# Redesigning a minibinder for a Zooshikella cupin

The target was a cupin domain-containing protein from Zooshikella.

Target sequence: MLQKYQQANSGCEGTYYRLVDYVDNIPFKSSFFVVKPGFISRQDQHAAKEIWMVKQGEGLLEYDGQLVPLKAGDTYYFSSNMTHQVRNTGTVDIEIFSTWWD

Starting binder: SSLVELLRIEVKLSRKLIRKMKRVIKKSEKKKDKDVAQAIKLGFSKKQVKILANLYSELIDELKEDLKNEKSFLKFLKKYLKEEEEEEEEEKQ

Every structure and binding outcome here was predicted from modeled complexes, and none was measured.

## L42→T, F44→A and L59→W

The predicted effect of L42→T, F44→A and L59→W was much weaker binding. In the starting binder, L42 on helix 1 met target F32, loop residue F44 lay against target F32, M53, K55 and F97, and L59 on helix 2 touched target F28 and W101. The mutant could not be placed reliably. Lost hydrophobic surface or crowding by tryptophan could have been responsible. The starting binder remained the parent sequence.

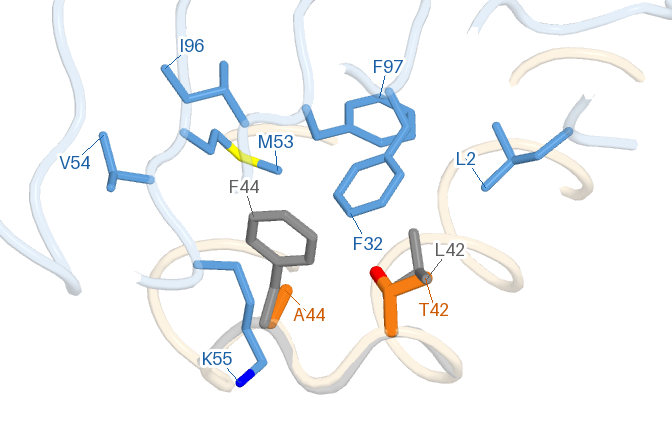
F44→A and L42→T overlaid on the parent's pose, with old side chains gray, new ones orange, and target residues including F32, M53 and F97 blue. In every panel, a dashed line is a polar contact in that particular model; the text counts only contacts that most of the models share.

## Y56→M and L59→I

For Y56→M with L59→I, the predicted call was better binding. On helix 2, M56 kept the tyrosine's packing against target F28 and T99 but gave up its hydrogen bond to T99. I59 retained target F28 and W101 and added P27.

The pose shifted, bringing binder A39 and L42 onto target F97, while binder K31 lost a hydrogen bond to target S30. Flexible methionine and branched isoleucine may have fitted this aromatic surface more closely, though neither was tested alone. This mutant became the parent sequence.

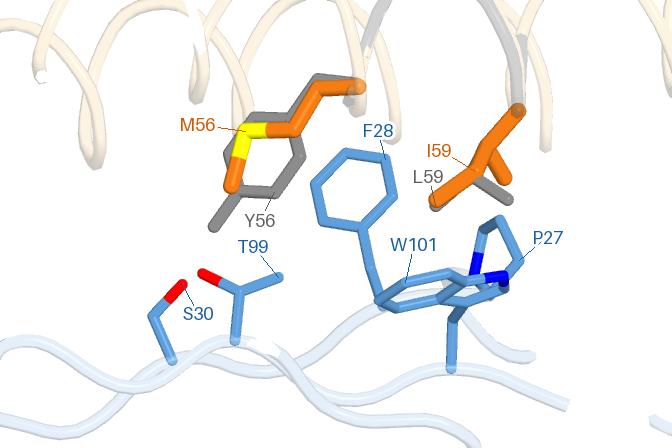
Y56→M and L59→I in the mutant's pose, with target P27, F28, T99 and W101.

## F44→L, Q48→R and D66→E

With F44→L, Q48→R and D66→E, predicted binding deteriorated sharply versus the parent sequence. The smaller L44 held target M53, K55 and F97 but lost F32 and I96. On helix 2, R48 kept glutamine's hydrogen bond to the backbone of target V54 and added one to D74, while position 66 had no lasting contact in either form. Losing the aromatic ring was a plausible cause, although the substitutions were not separated. All three were dropped.

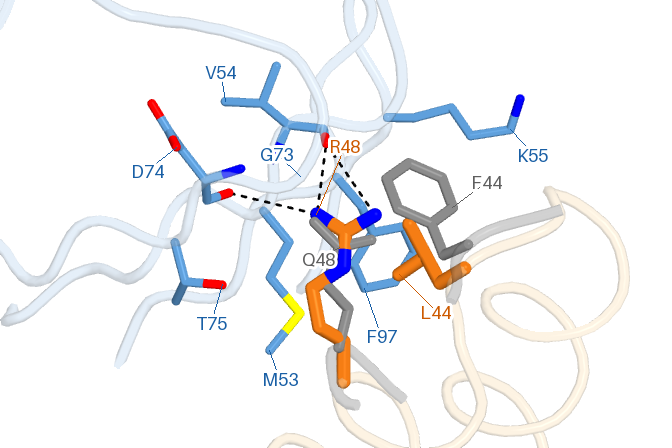
Q48→R and F44→L beside target M53, V54, K55, D74 and F97.

## K32→D and L55→Y

For the binder carrying K32→D and L55→Y, modeled association was strongly disfavored relative to the parent sequence. K32 on helix 1 had only grazed target F28, whereas L55 on helix 2 had rested on target I51 and W101. No dependable pose emerged. Either the charge reversal or the larger, more polar tyrosine could have done the damage.

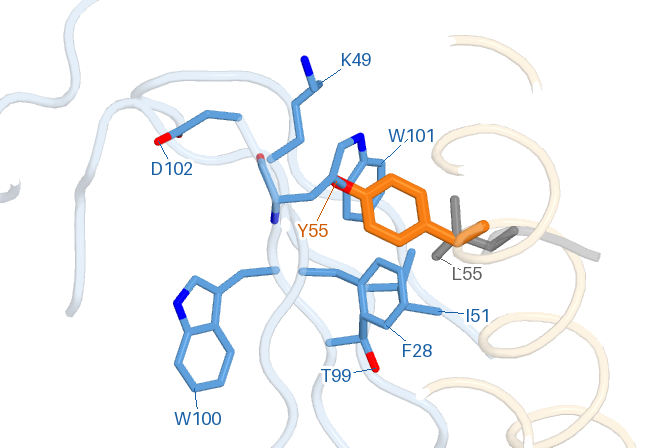
L55→Y overlaid on the parent's pose, near target I51, T99 and W101.

## K32→E

The predicted consequence of K32→E alone was that binding worsened. Glutamate, like lysine, only brushed target F28, and although the pose shifted, the contacts did not explain the decline. Longer-range charge effects or a change within the binder may have mattered. K32 stayed.

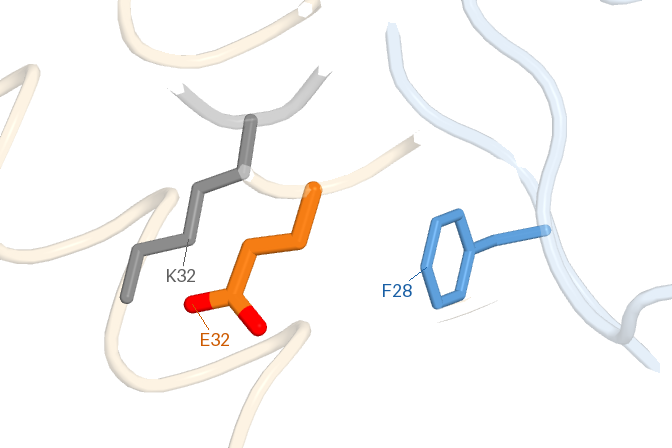
K32→E next to target F28.

## L13→G and I59→P

The expected effect of L13→G and I59→P was far weaker binding. L13 on helix 1 had no steady partner on the target, but I59 had touched target P27, F28 and W101. The mutant had no trustworthy pose. Glycine loosens helices and proline interrupts their backbone hydrogen bonds, so the binder's own fold may have suffered.

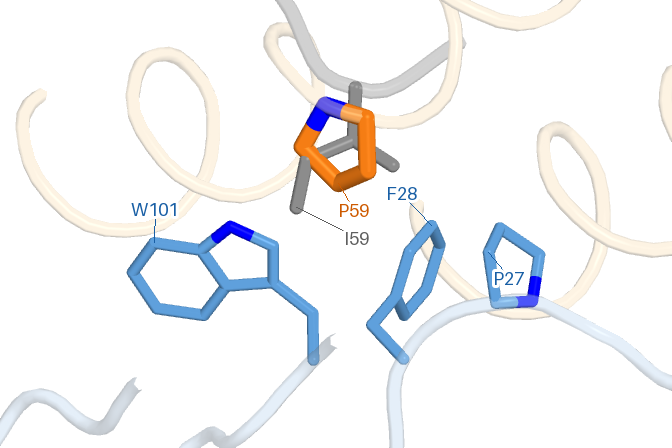
I59→P overlaid on the parent's pose, with target P27, F28 and W101.

## K31→Q and I59→V

For K31→Q with I59→V, the computed verdict was worse binding. Q31 on helix 1 kept lysine's contacts with target I26 and F28, adding V20 and a hydrogen bond to the backbone of L19. V59 touched the same residues as isoleucine, but the pose moved and binder K27 lost target I26. The missing charge or valine's smaller volume may have outweighed the new contacts, and neither substitution was kept.

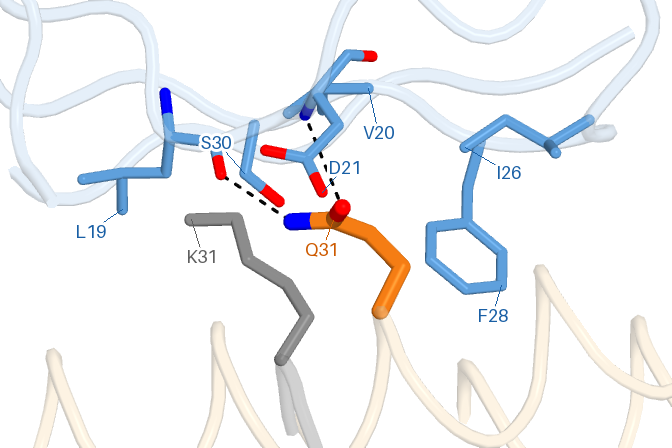
K31→Q among target L19, V20, I26 and F28.

## D35→H, Q38→I and L42→I

With D35→H, Q38→I and L42→I, modeled binding fell far below that of the parent sequence. Along helix 1, D35 had formed a hydrogen bond to target S30, Q38 had skimmed target F97, and L42 had covered target F32 and F97. The mutant's placement was too uncertain to read. It may have lost that hydrogen bond, or the two beta-branched isoleucines may have fitted poorly.

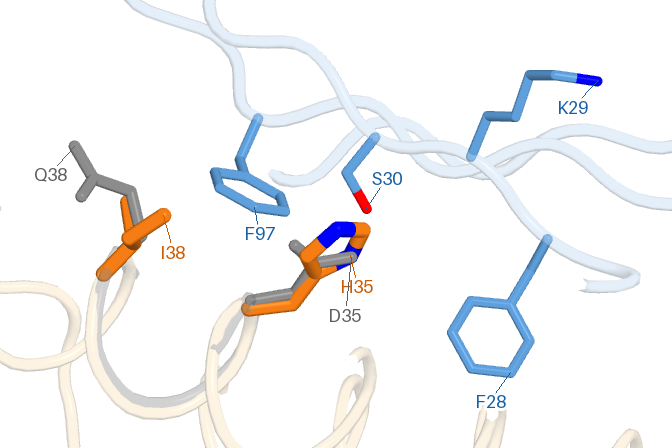
D35→H and Q38→I overlaid on the parent's pose, near target S30 and F97.

## L13→E, S28→L and M56→A

For the mutant carrying L13→E, S28→L and M56→A, association was predicted to be heavily disfavored. Binder S28 and M56 had met target F28 from different helices, with M56 also reaching target T99, while binder L13 had no stable contact. No reliable complex was found. Enlarging one neighbor of that aromatic ring while shrinking another could have spoiled the fit around it.

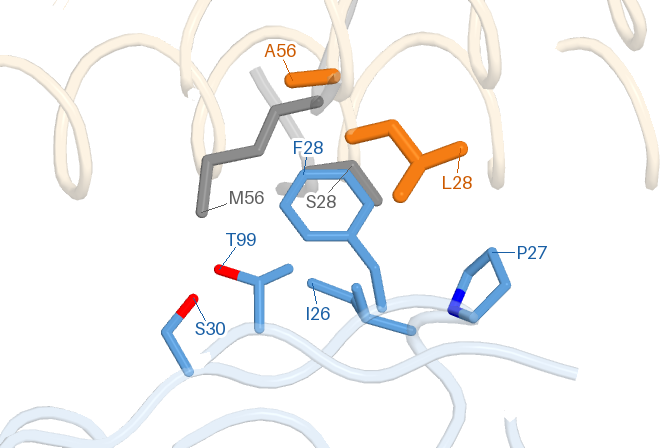
S28→L and M56→A with target I26, F28 and T99.

## Y80→E

The computed consequence of Y80→E was that binding held about level. This helix 2 position went from having no persistent contact to lightly brushing target Y16, which suggested that little depended on it in this pose. The parent sequence kept its tyrosine.

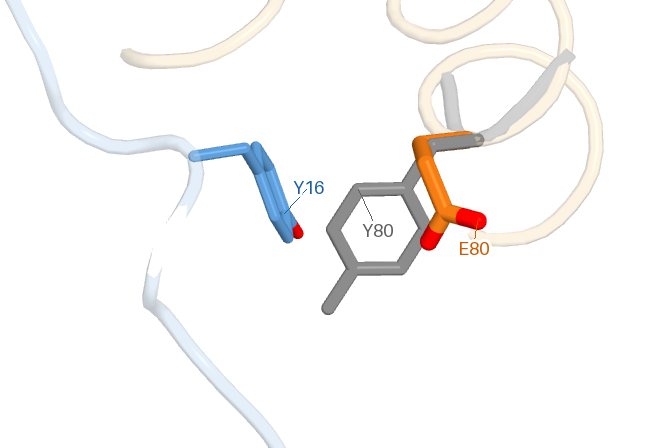
Y80→E in the mutant's pose, beside target Y16.

## L17→F and K32→I

The predicted result of L17→F and K32→I, both on helix 1, was much weaker binding. L17 had leaned on target L19, but phenylalanine found no steady partner. I32 made fuller contact with target F28 than lysine had, yet binder S28 lost that same ring and binder L52 lost target T99. More hydrophobic side chains appeared to have disturbed the existing packing, and both were discarded.

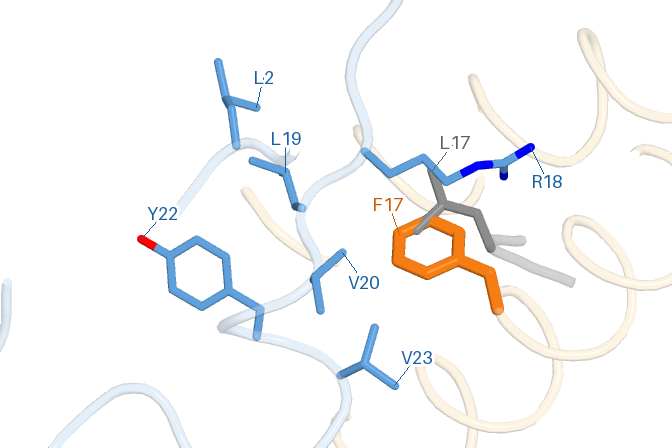
L17→F near target R18, L19 and Y22.

## I59→H

For I59→H, the predicted call was far worse binding. Isoleucine had nestled against target P27, F28 and W101, and the histidine mutant could not be positioned with confidence. As a lone substitution, it pointed directly at position 59. A flat, polar ring was probably a poor replacement for an aliphatic side chain in this nonpolar patch.

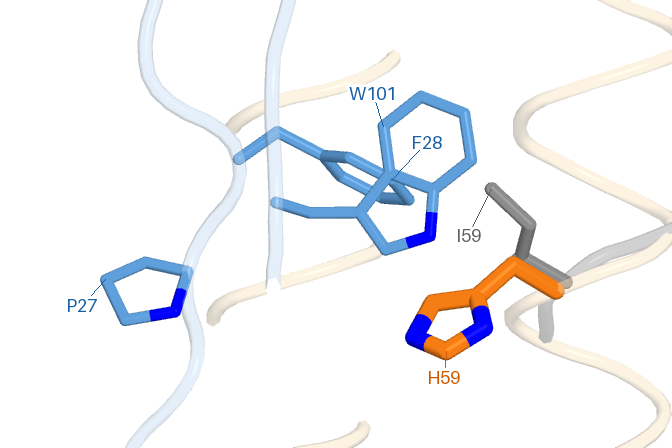
I59→H with target P27, F28 and W101.

## L42→I and I59→W

With L42→I and I59→W, computed binding deteriorated greatly versus the parent sequence. L42 had contacted target F32 and F97, and I59 the patch around target W101, but no convincing pose showed what replaced those contacts. Tryptophan may have been too bulky. However, both mutants containing W59 also put a beta-branched residue at 42, so the cause remained ambiguous.

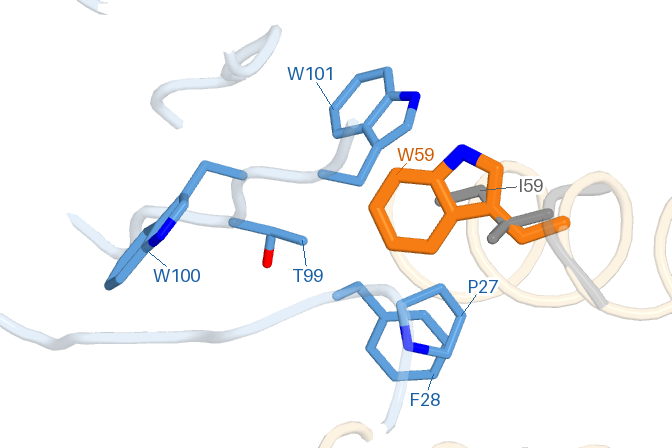
I59→W overlaid on the parent's pose, near target P27, F28 and W101.

## I59→R and I60→V

For the binder carrying I59→R and I60→V, predicted association was much less favorable than for the parent sequence. R59 kept target F28 and W101 and gained a hydrogen bond to the backbone of D102, but lost P27. V60, like isoleucine, touched target F28. Elsewhere, binder K27 gained a salt bridge to target D24, while binder A39 and L52 left target F97. The added polar contacts apparently could not make up for poorer hydrophobic packing.

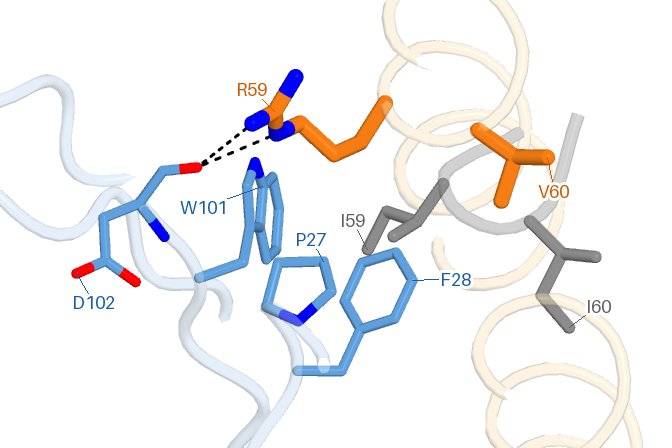
I59→R and I60→V with target P27, F28, W101 and D102.

## F44→D

The modeled consequence of F44→D was that binding worsened severely. The loop phenylalanine had spanned target F32, M53, K55, I96 and F97, and with aspartate no credible pose remained. A short, charged side chain probably could not cover this largely hydrophobic strand surface, even with target K55 nearby. F44 was retained.

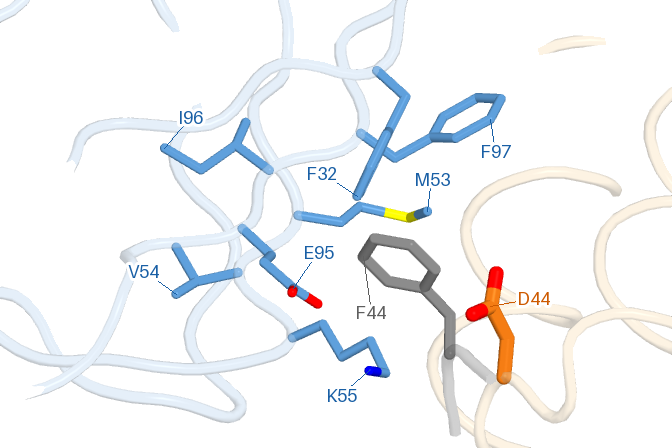
F44→D overlaid on the parent's pose, with target F32, M53, K55 and F97.

## L6→M, A39→L and L42→R

The expected effect of L6→M, A39→L and L42→R, all on helix 1, was stronger binding. M6 reached target Y5, where leucine had made no steady contact. L39 kept alanine's contact with target F97 and added F32, while R42 held target F32 but gave up F97.

The pose shifted, and more of helix 1 engaged: binder E10 formed a hydrogen bond to target T15, and binder L13 and L17 met target Y16 and R18, respectively. This broader footprint may have outweighed lost contacts with target I51 and I96, though no single substitution could be credited. The mutant became the parent sequence.

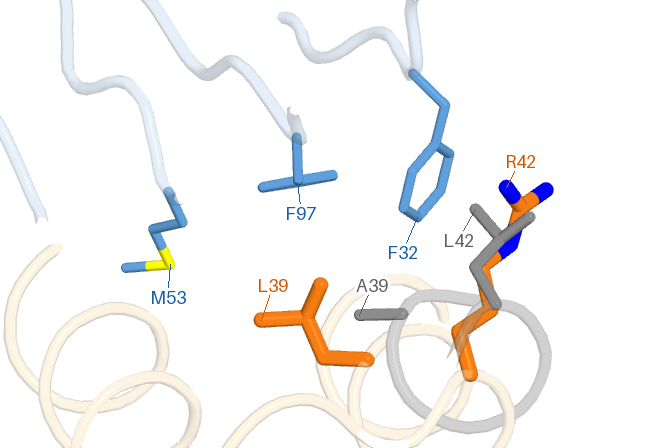
L42→R and A39→L beside target F32, M53 and F97.

## K16→L

For K16→L, the computed call was better binding. This helix 1 position lay against target L19 both before and after, so no new partner explained the gain. Leucine probably offered a better nonpolar match than charged lysine, and it may also have steadied the helix. The substitution was kept.

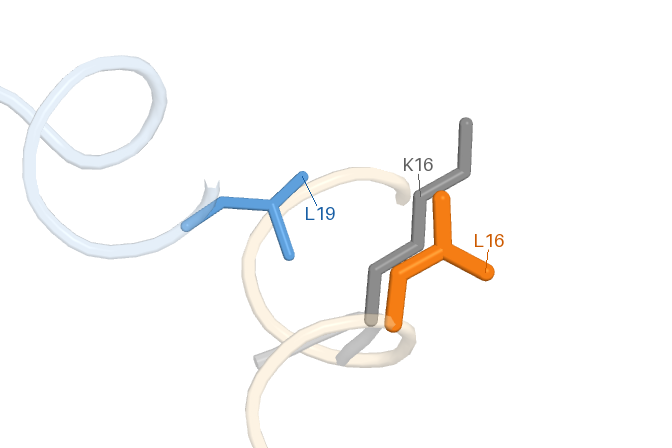
K16→L next to target L19.

## The final design and what the target wants

The best design combined L6→M, K16→L, A39→L, L42→R, Y56→M and L59→I, and was predicted to bind far better than the starting binder, with a confidently modeled interface.

Final binder: SSLVEMLRIEVKLSRLLIRKMKRVIKKSEKKKDKDVAQLIKRGFSKKQVKILANLMSEIIDELKEDLKNEKSFLKFLKKYLKEEEEEEEEEKQ

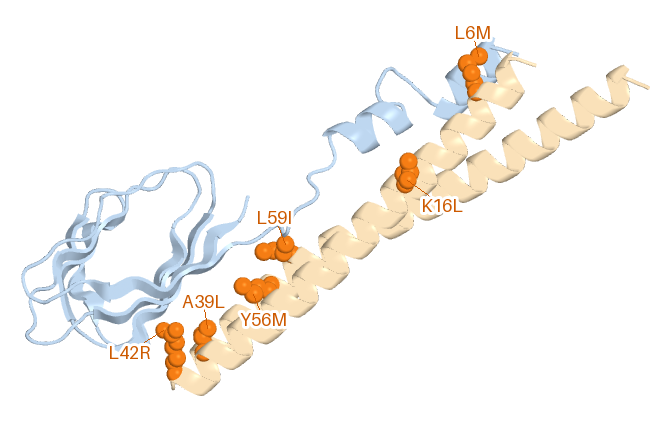
The whole final complex, with the target pale blue, the binder pale orange, and side chains that differ from the start as orange spheres.

The predictions favored well-fitted hydrophobic side chains on two patches. Around target F32, M53 and F97, that meant an aromatic residue at binder position 44, supported by L39 and L52. Around target P27, F28 and W101, it meant medium-sized nonpolar residues on helix 2, with M56 and I59 the best pair tried, flanked by L55, I60 and L63.

They also favored extending the interface along the target's helices, with binder M6 on target Y5 and leucines at binder positions 13, 16 and 17 around target L19. Binder E10, K31, D35 and Q48 supplied hydrogen bonds, and binder R23 and E70 formed salt bridges with target D24 and R18, although none of these polar contacts was tested alone.

The clearest things to avoid, from single substitutions, were aspartate at 44, histidine at 59 and, less severely, glutamate at 32. Combined substitutions argued more tentatively against smaller side chains at 44, beta-branched ones at 42, bulky aromatics at 17, 55 and 59, and glycine or proline within the helices. In these models, preserving the hydrophobic fit appeared to matter more than adding a hydrogen bond.